# Nanobody design against a Thoeris anti-defense 2-like domain-containing protein

Target sequence: MNIQEATKLAVEKGLCITRTGDELYKFMRIKPTDTPDCCIVFPSPEYERIAGKKISPGKRWNPKAEDLLADDWIVIGLET

Starting nanobody, numbered sequentially like the target: QVQLVESGGGLVQAGGSLRLSCAASGSISYILGMGWYRQAPGKQRELVAAIFLGDDIDYADSVKGRFTLSRDNAKNTVYLQMNSLKPEDTAVYYCNVLSGREYWGQGTQVTVSS

Co-folded model of the target and the binder:
Amino acid sequence: MNIQEATKLAVEKGLCITRTGDELYKFMRIKPTDTPDCCIVFPSPEYERIAGKKISPGKRWNPKAEDLLADDWIVIGLET
Amino acid sequence: QVQLVESGGGLVQAGGSLRLSCAASGSISYILGMGWYRQAPGKQRELVAAIFLGDDIDYADSVKGRFTLSRDNAKNTVYLQMNSLKPEDTAVYYCNVLSGREYWGQGTQVTVSS
């Protein structure tokens, strides 16, 4: 789905979004928020497994134009 | 492509200080981690210090209290302040960046004389 569709569902259900077709997004999950921290970047389980420890979330996800235009967005934890 | 520009290495007397910097440039989507590894002759490359998503910093036990990692997010730059240097800190120091792939600098020599 596109980022608008994925973000709508994620906000409604309190979930994160990610991309399936990009190597970077194997390591990060994006939680959309309306707070001053903007979209929160959570480490994926794969990132924490490779790092061997818990990783604190990052703030203010800074997307590129290609992320905004992508059609491979999914909502993590969404039942089909 | 991502390019890493390392600077700040050199020769220093024991007890001295150096500040390393590493600037990442090019097509960077998002930086998941930045840090420094080092390798002395005949030894394996080891972690010195790295900063992660939530500004968590992981230090090697041998450098805790002496080295300080910091970053400038606006410049995609990480700094390593090395104080109270010892001869055993002598190594080639490598910048490392994780951003979908792992990127390495060419290395900068740090030599600590007794």

All structures and binding changes described here were computed, not measured in the laboratory.

## 1. D56E and G100I

Together, D56E and G100I were expected to weaken binding. The nanobody's Asp56, in CDR2, had hydrogen-bonded to target Ser56, while Gly100, in CDR3, only grazed target Glu23, Leu24 and Phe27. Both replacements were larger, but the variant could not be placed reliably, and neither could be blamed alone.

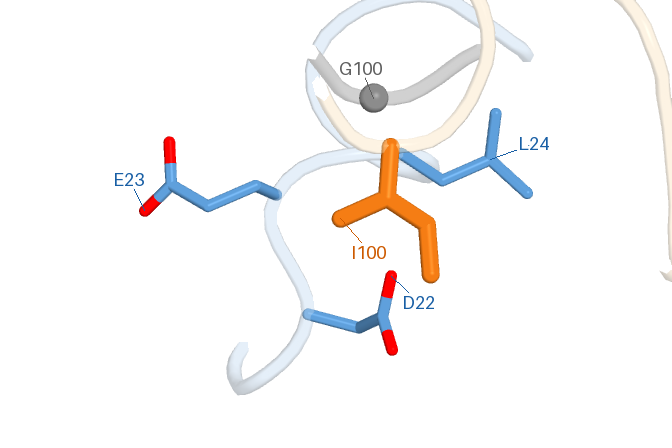
G100I overlaid on the earlier pose near target Asp22, Glu23 and Leu24, with the old side chain gray, the new one orange and target residues blue. Here and below, any dashes link polar atoms that lie close in one sampled model; the text follows the consensus of the predictions, so the two can differ.

## 2. F52Y and G100Q

Following F52Y and G100Q, the modelled complex was more stable, and this became the best design so far. In CDR2, Tyr52 kept phenylalanine's contacts with target Lys53 and Ile55 but lost Tyr47. Gln100 rested against target Leu24, offering surface that glycine lacked. Nanobody Leu98 also reached target Phe27, although Tyr30 and Leu53 lost target Met28 and Ile55, respectively. The gain could not be assigned to either mutation, and both were carried forward.

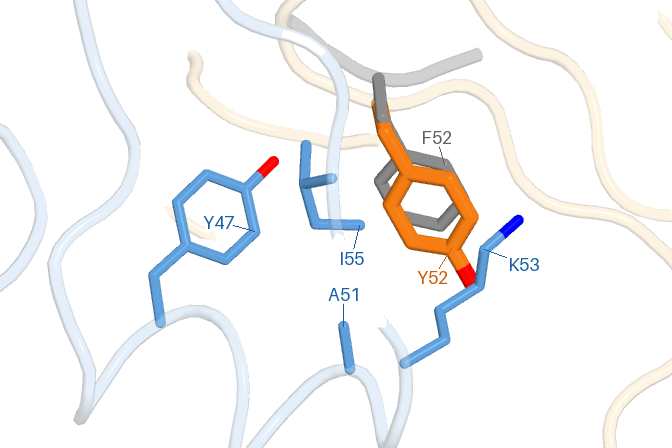
F52Y beside target Tyr47, Ala51, Lys53 and Ile55.

## 3. L53Y

L53Y was classed as strongly affinity-reducing in the prediction. Leu53, in CDR2, had nestled against target Val41, Phe42, Pro43 and Tyr47, with a backbone hydrogen bond to Tyr47. No dependable pose emerged with tyrosine, whose rigid ring may have suited this hydrophobic patch poorly.

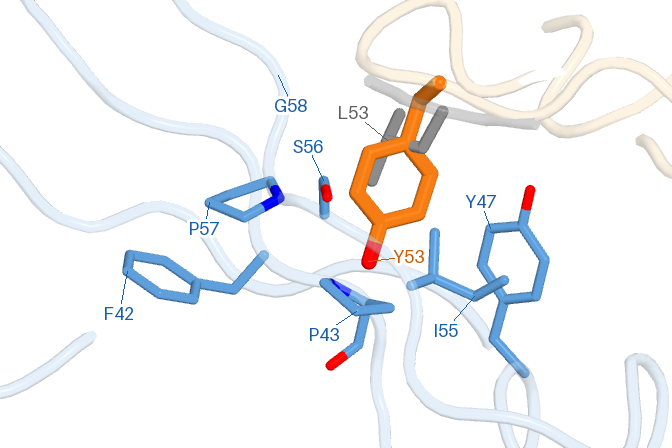
L53Y overlaid on the earlier pose near target Phe42, Pro43, Tyr47 and Ile55.

## 4. Y30F

For Y30F, the computed verdict on binding was neutral. This CDR1 position touched target Leu24 with either ring, suggesting that the hydroxyl contributed little. Nanobody Ser29 lost its backbone hydrogen bond to target Lys64, while Asp56 gained a bond to the backbone of target Ser56. The mutation was not kept.

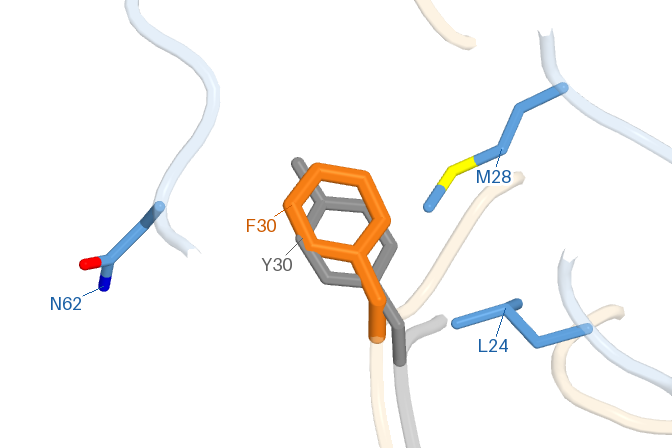
Y30F beside target Leu24, Met28 and Asn62.

## 5. L32R and G54L

The combination of L32R and G54L was expected to weaken binding greatly. Leu32, in CDR1, had lain against target Leu24, Phe27, Met28 and Tyr47, and Gly54, in CDR2, had formed a backbone-to-backbone hydrogen bond with target Ser56. The variant's placement was uncertain. A charge among hydrophobic residues, added bulk beside Ser56, or both could have been responsible.

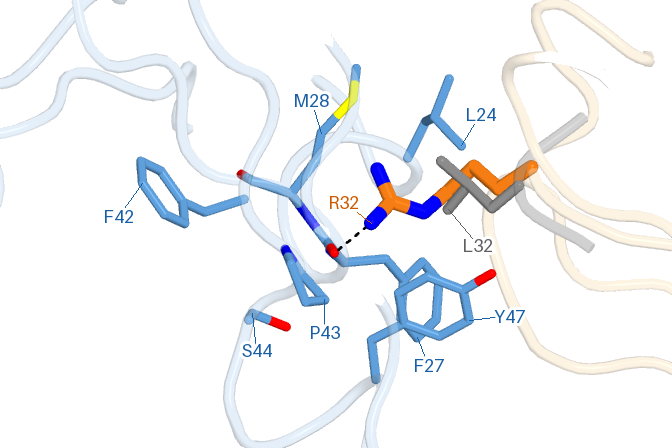
L32R among target Leu24, Phe27, Met28 and Tyr47.

## 6. L32D

Following L32D, the predicted complex was far less stable and had no well-defined arrangement. This variant isolated nanobody position 32. Aspartate probably gave up leucine's hydrophobic contact with target Leu24, Phe27, Met28 and Tyr47, while placing a charge where shedding water would be costly.

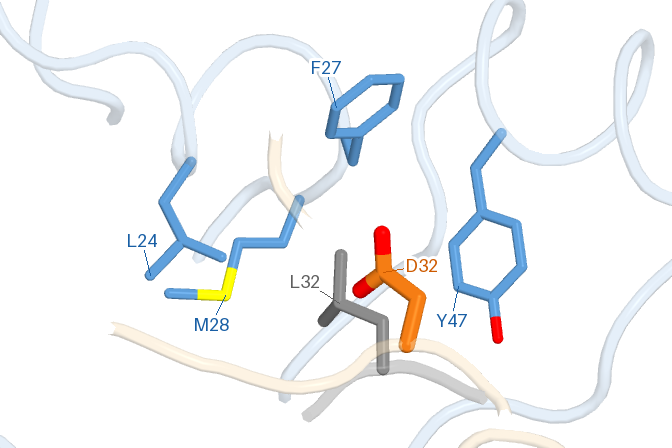
L32D overlaid on the earlier pose near target Leu24, Phe27, Met28 and Tyr47.

## 7. L53F and L98I

The L53F and L98I variant was predicted to be strongly affinity-reducing. Leu53 had occupied the target's Val41 and Pro43 patch, and Leu98, in CDR3, had leaned on target Phe27 and Tyr47. Both replacements stayed hydrophobic but changed shape, one adding a ring and the other moving a branch toward the backbone. No reliable pose showed which mattered.

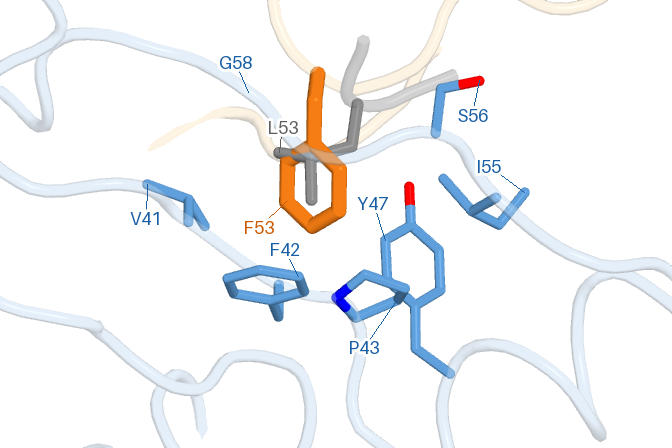
L53F beside target Val41, Phe42, Pro43 and Tyr47.

## 8. Y30I and Q100A

With Y30I and Q100A, the modelled verdict on binding was unfavorable. The nanobody's Tyr30 and Gln100 had both touched target Leu24. Shrinking them together may have left that residue less well covered, although the variant's position was too uncertain to confirm this.

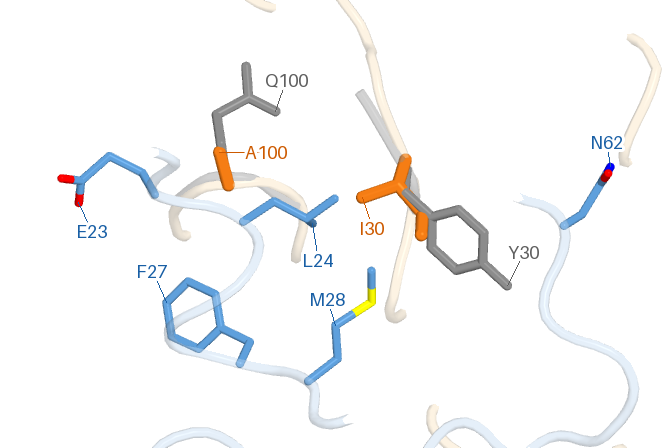
Y30I and Q100A overlaid on the earlier pose near target Glu23, Leu24 and Phe27.

## 9. L53F

L53F alone was expected to weaken binding severely, and it gave no trustworthy pose. It was therefore sufficient to explain variant 7, leaving the effect of L98I unknown. Since phenylalanine fared like tyrosine, the difficulty near target Val41 and Pro43 was probably the ring's size or shape.

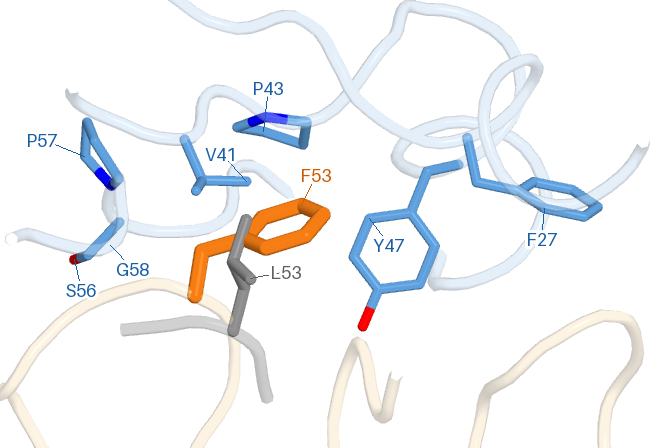
L53F beside target Val41, Pro43, Tyr47 and Pro57.

## 10. L53E and D56Q

After L53E and D56Q, the computed complex was much less stable, with no clear binding geometry. Glutamate brought charge to the hydrophobic site of nanobody Leu53, and glutamine lengthened and neutralized the side chain that had bonded to target Ser56. The charge seemed the likelier problem, but it was not tested separately.

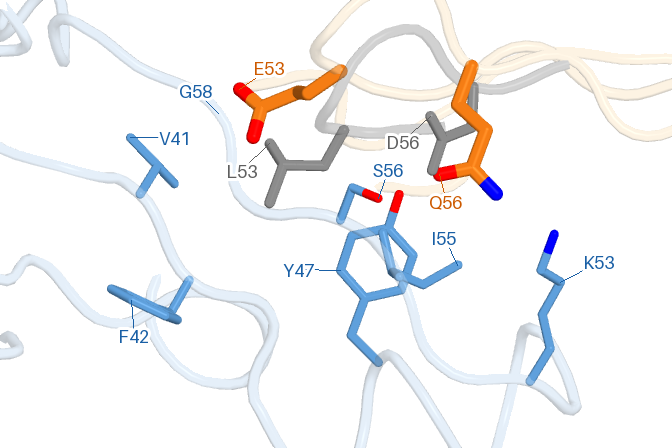
L53E and D56Q overlaid on the earlier pose near target Val41, Tyr47, Ile55 and Ser56.

## 11. L32F and D58S

The prediction classed L32F with D58S as strongly affinity-reducing. Phenylalanine added bulk where Leu32 had met target Leu24, Phe27, Met28 and Tyr47. Serine removed the charge with which Asp58, in CDR2, had formed a salt bridge to target Lys53. Either could have hurt, and the variant was not placed convincingly.

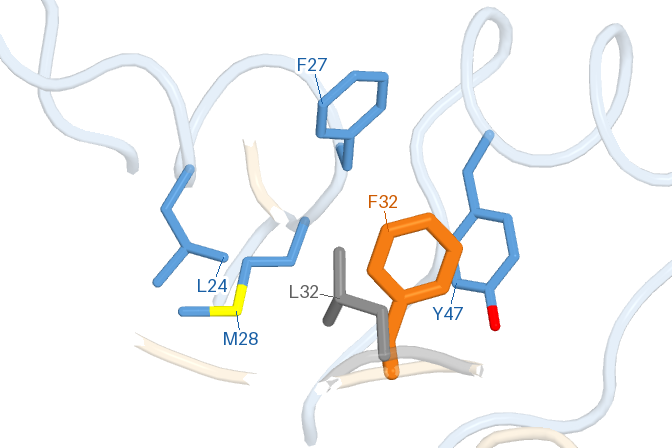
L32F overlaid on the earlier pose near target Leu24, Phe27, Met28 and Tyr47.

## 12. S29W and D56F

For S29W and D56F, the predicted binding verdict was highly unfavorable. Ser29, in CDR1, had bonded through its backbone to target Lys64, and Asp56 had bonded to target Ser56. Large aromatic groups may have disturbed these polar contacts, but without a reliable pose the cause stayed open.

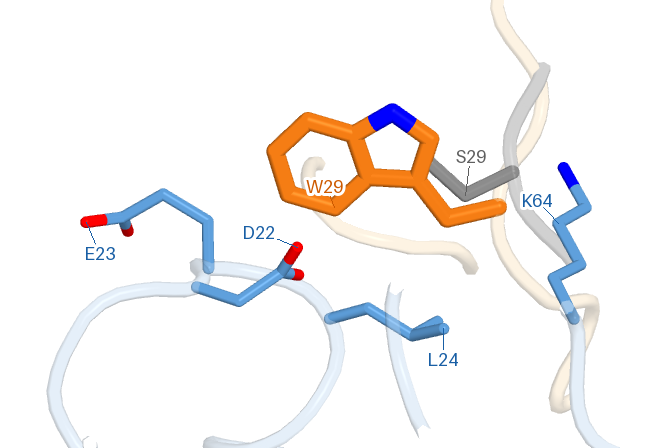
S29W overlaid on the earlier pose near target Asp22, Glu23, Leu24 and Lys64.

## 13. Y30I and L98E

Y30I combined with L98E was expected to weaken binding sharply. Isoleucine replaced the ring beside target Leu24, and glutamate replaced the leucine against target Phe27 and Tyr47. The variant's pose was unresolved. A carboxylate against aromatic rings was a plausible liability, though these mutations were not separated.

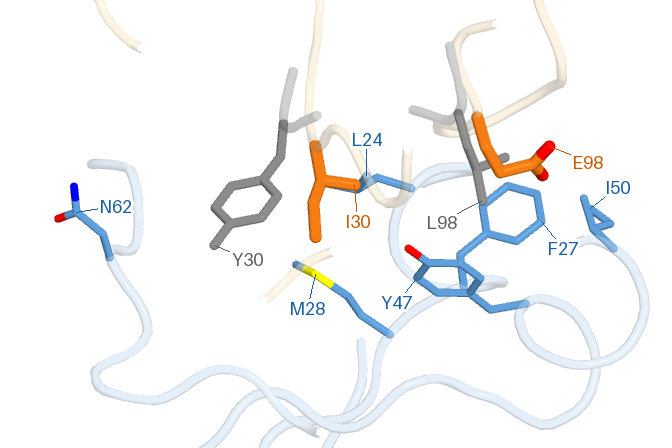
Y30I and L98E overlaid on the earlier pose near target Leu24, Phe27, Tyr47 and Ile50.

## 14. Y30M and G33V

Following Y30M and G33V, the modelled complex was less stable. Flexible methionine replaced the tyrosine touching target Leu24, and valine added a branched, nonpolar group where Gly33, in CDR1, had only brushed target Tyr47. The placement was doubtful, and the contacts did not explain the loss.

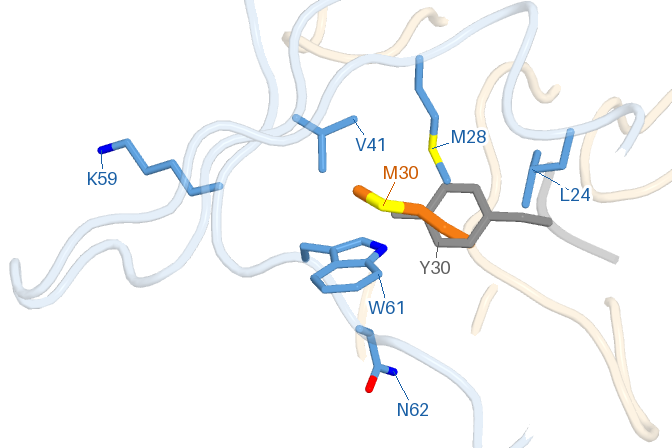
Y30M beside target Leu24, Met28, Trp61 and Asn62.

## 15. G54A

G54A was classed as affinity-enhancing in the prediction and joined the best design so far. Alanine sat against target Ser56, in place of glycine's backbone hydrogen bond. Nanobody Tyr30 regained target Trp61 and Leu53 regained target Ile55, while Asp56 lost its bond to Ser56. The methyl group may have filled a small gap or steadied CDR2. Leucine here had been tested only alongside L32R, so the room available remained unknown.

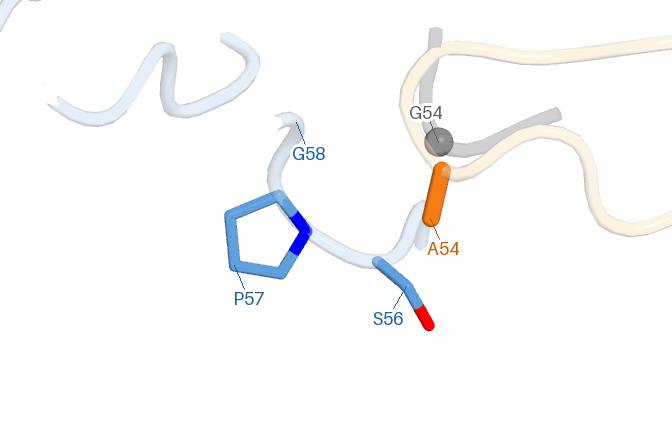
G54A beside target Ser56, Pro57 and Gly58.

## 16. L32K

For L32K, the computed verdict on binding was very unfavorable, and no credible pose was found. Despite its long hydrocarbon stem, lysine did not stand in for leucine against target Leu24, Phe27, Met28 and Tyr47. Together with L32D, this suggested that the patch disfavored charge of either sign.

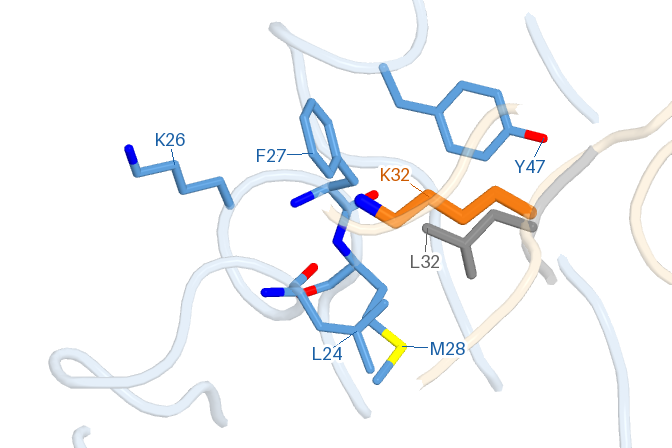
L32K overlaid on the earlier pose near target Leu24, Phe27, Met28 and Tyr47.

## 17. Y30I and G33T

Together, Y30I and G33T were expected to improve binding greatly, and both were kept. Ile30 retained target Leu24 and exchanged Trp61 and Asn62 for Lys64. Thr33 hydrogen-bonded to target Tyr47, which glycine had scarcely reached, and nanobody Leu53 recovered its backbone bond to the same residue.

Threonine resembles valine in shape but carries a hydroxyl, which offered a plausible reason for the contrast with variant 14. However, position 30 and the parent design also differed. Y30I had appeared in two poorer variants with other partners, so neither mutation could take sole credit.

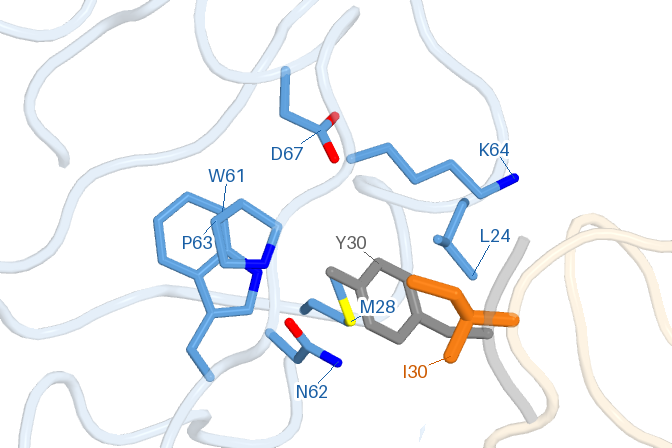
Y30I beside target Leu24, Trp61, Asn62 and Lys64.

## The resulting design and the target's preferences

Variant 17 was the best overall, carrying Y30I, G33T, F52Y, G54A and G100Q. Its interface was modelled with confidence, and its predicted binding was far better than that of the starting nanobody.

Final sequence: QVQLVESGGGLVQAGGSLRLSCAASGSISIILTMGWYRQAPGKQRELVAAIYLADDIDYADSVKGRFTLSRDNAKNTVYLQMNSLKPEDTAVYYCNVLSQREYWGQGTQVTVSS

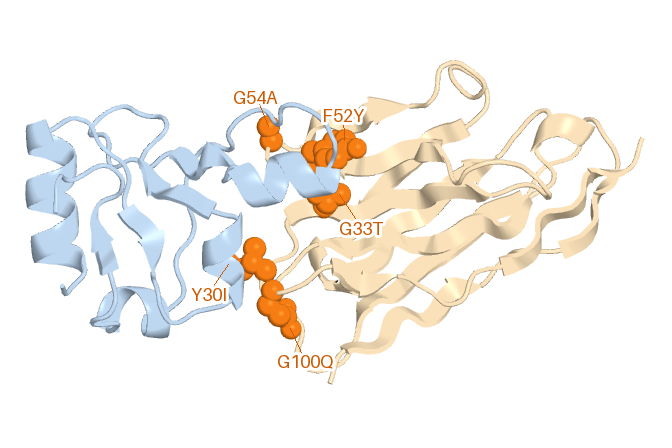
The whole final complex, with the target pale blue, the nanobody pale orange and side chains that differ from the start shown as orange spheres.

The predictions favored an interface centered on target Tyr47, contacted by nanobody Leu32, Thr33, Leu53 and Leu98. The firmest preferences were for leucine at position 32, against target Leu24, Phe27, Met28 and Tyr47, and at position 53, against target Val41, Pro43, Tyr47, Ile55 and Pro57. Both also made backbone hydrogen bonds to Tyr47. Alanine at position 54, beside target Ser56, was the only gain isolated to one mutation.

Evidence from paired mutations favored a small hydrogen-bonding side chain at 33 and hydrophobic ones at 30 and 98. It also supported Tyr52 against target Lys53 and Ile55, Asp58 for its salt bridge to Lys53, and Gln100, which ended beside target Glu23. Nanobody Glu102 touched target Ile50 but was never varied.

Above all, the predictions favored avoiding charge at position 32 and aromatic rings at 53. Less certainly, they argued against charge at 53 or 98, a ring at 32, and large aromatic groups at 29 and 56.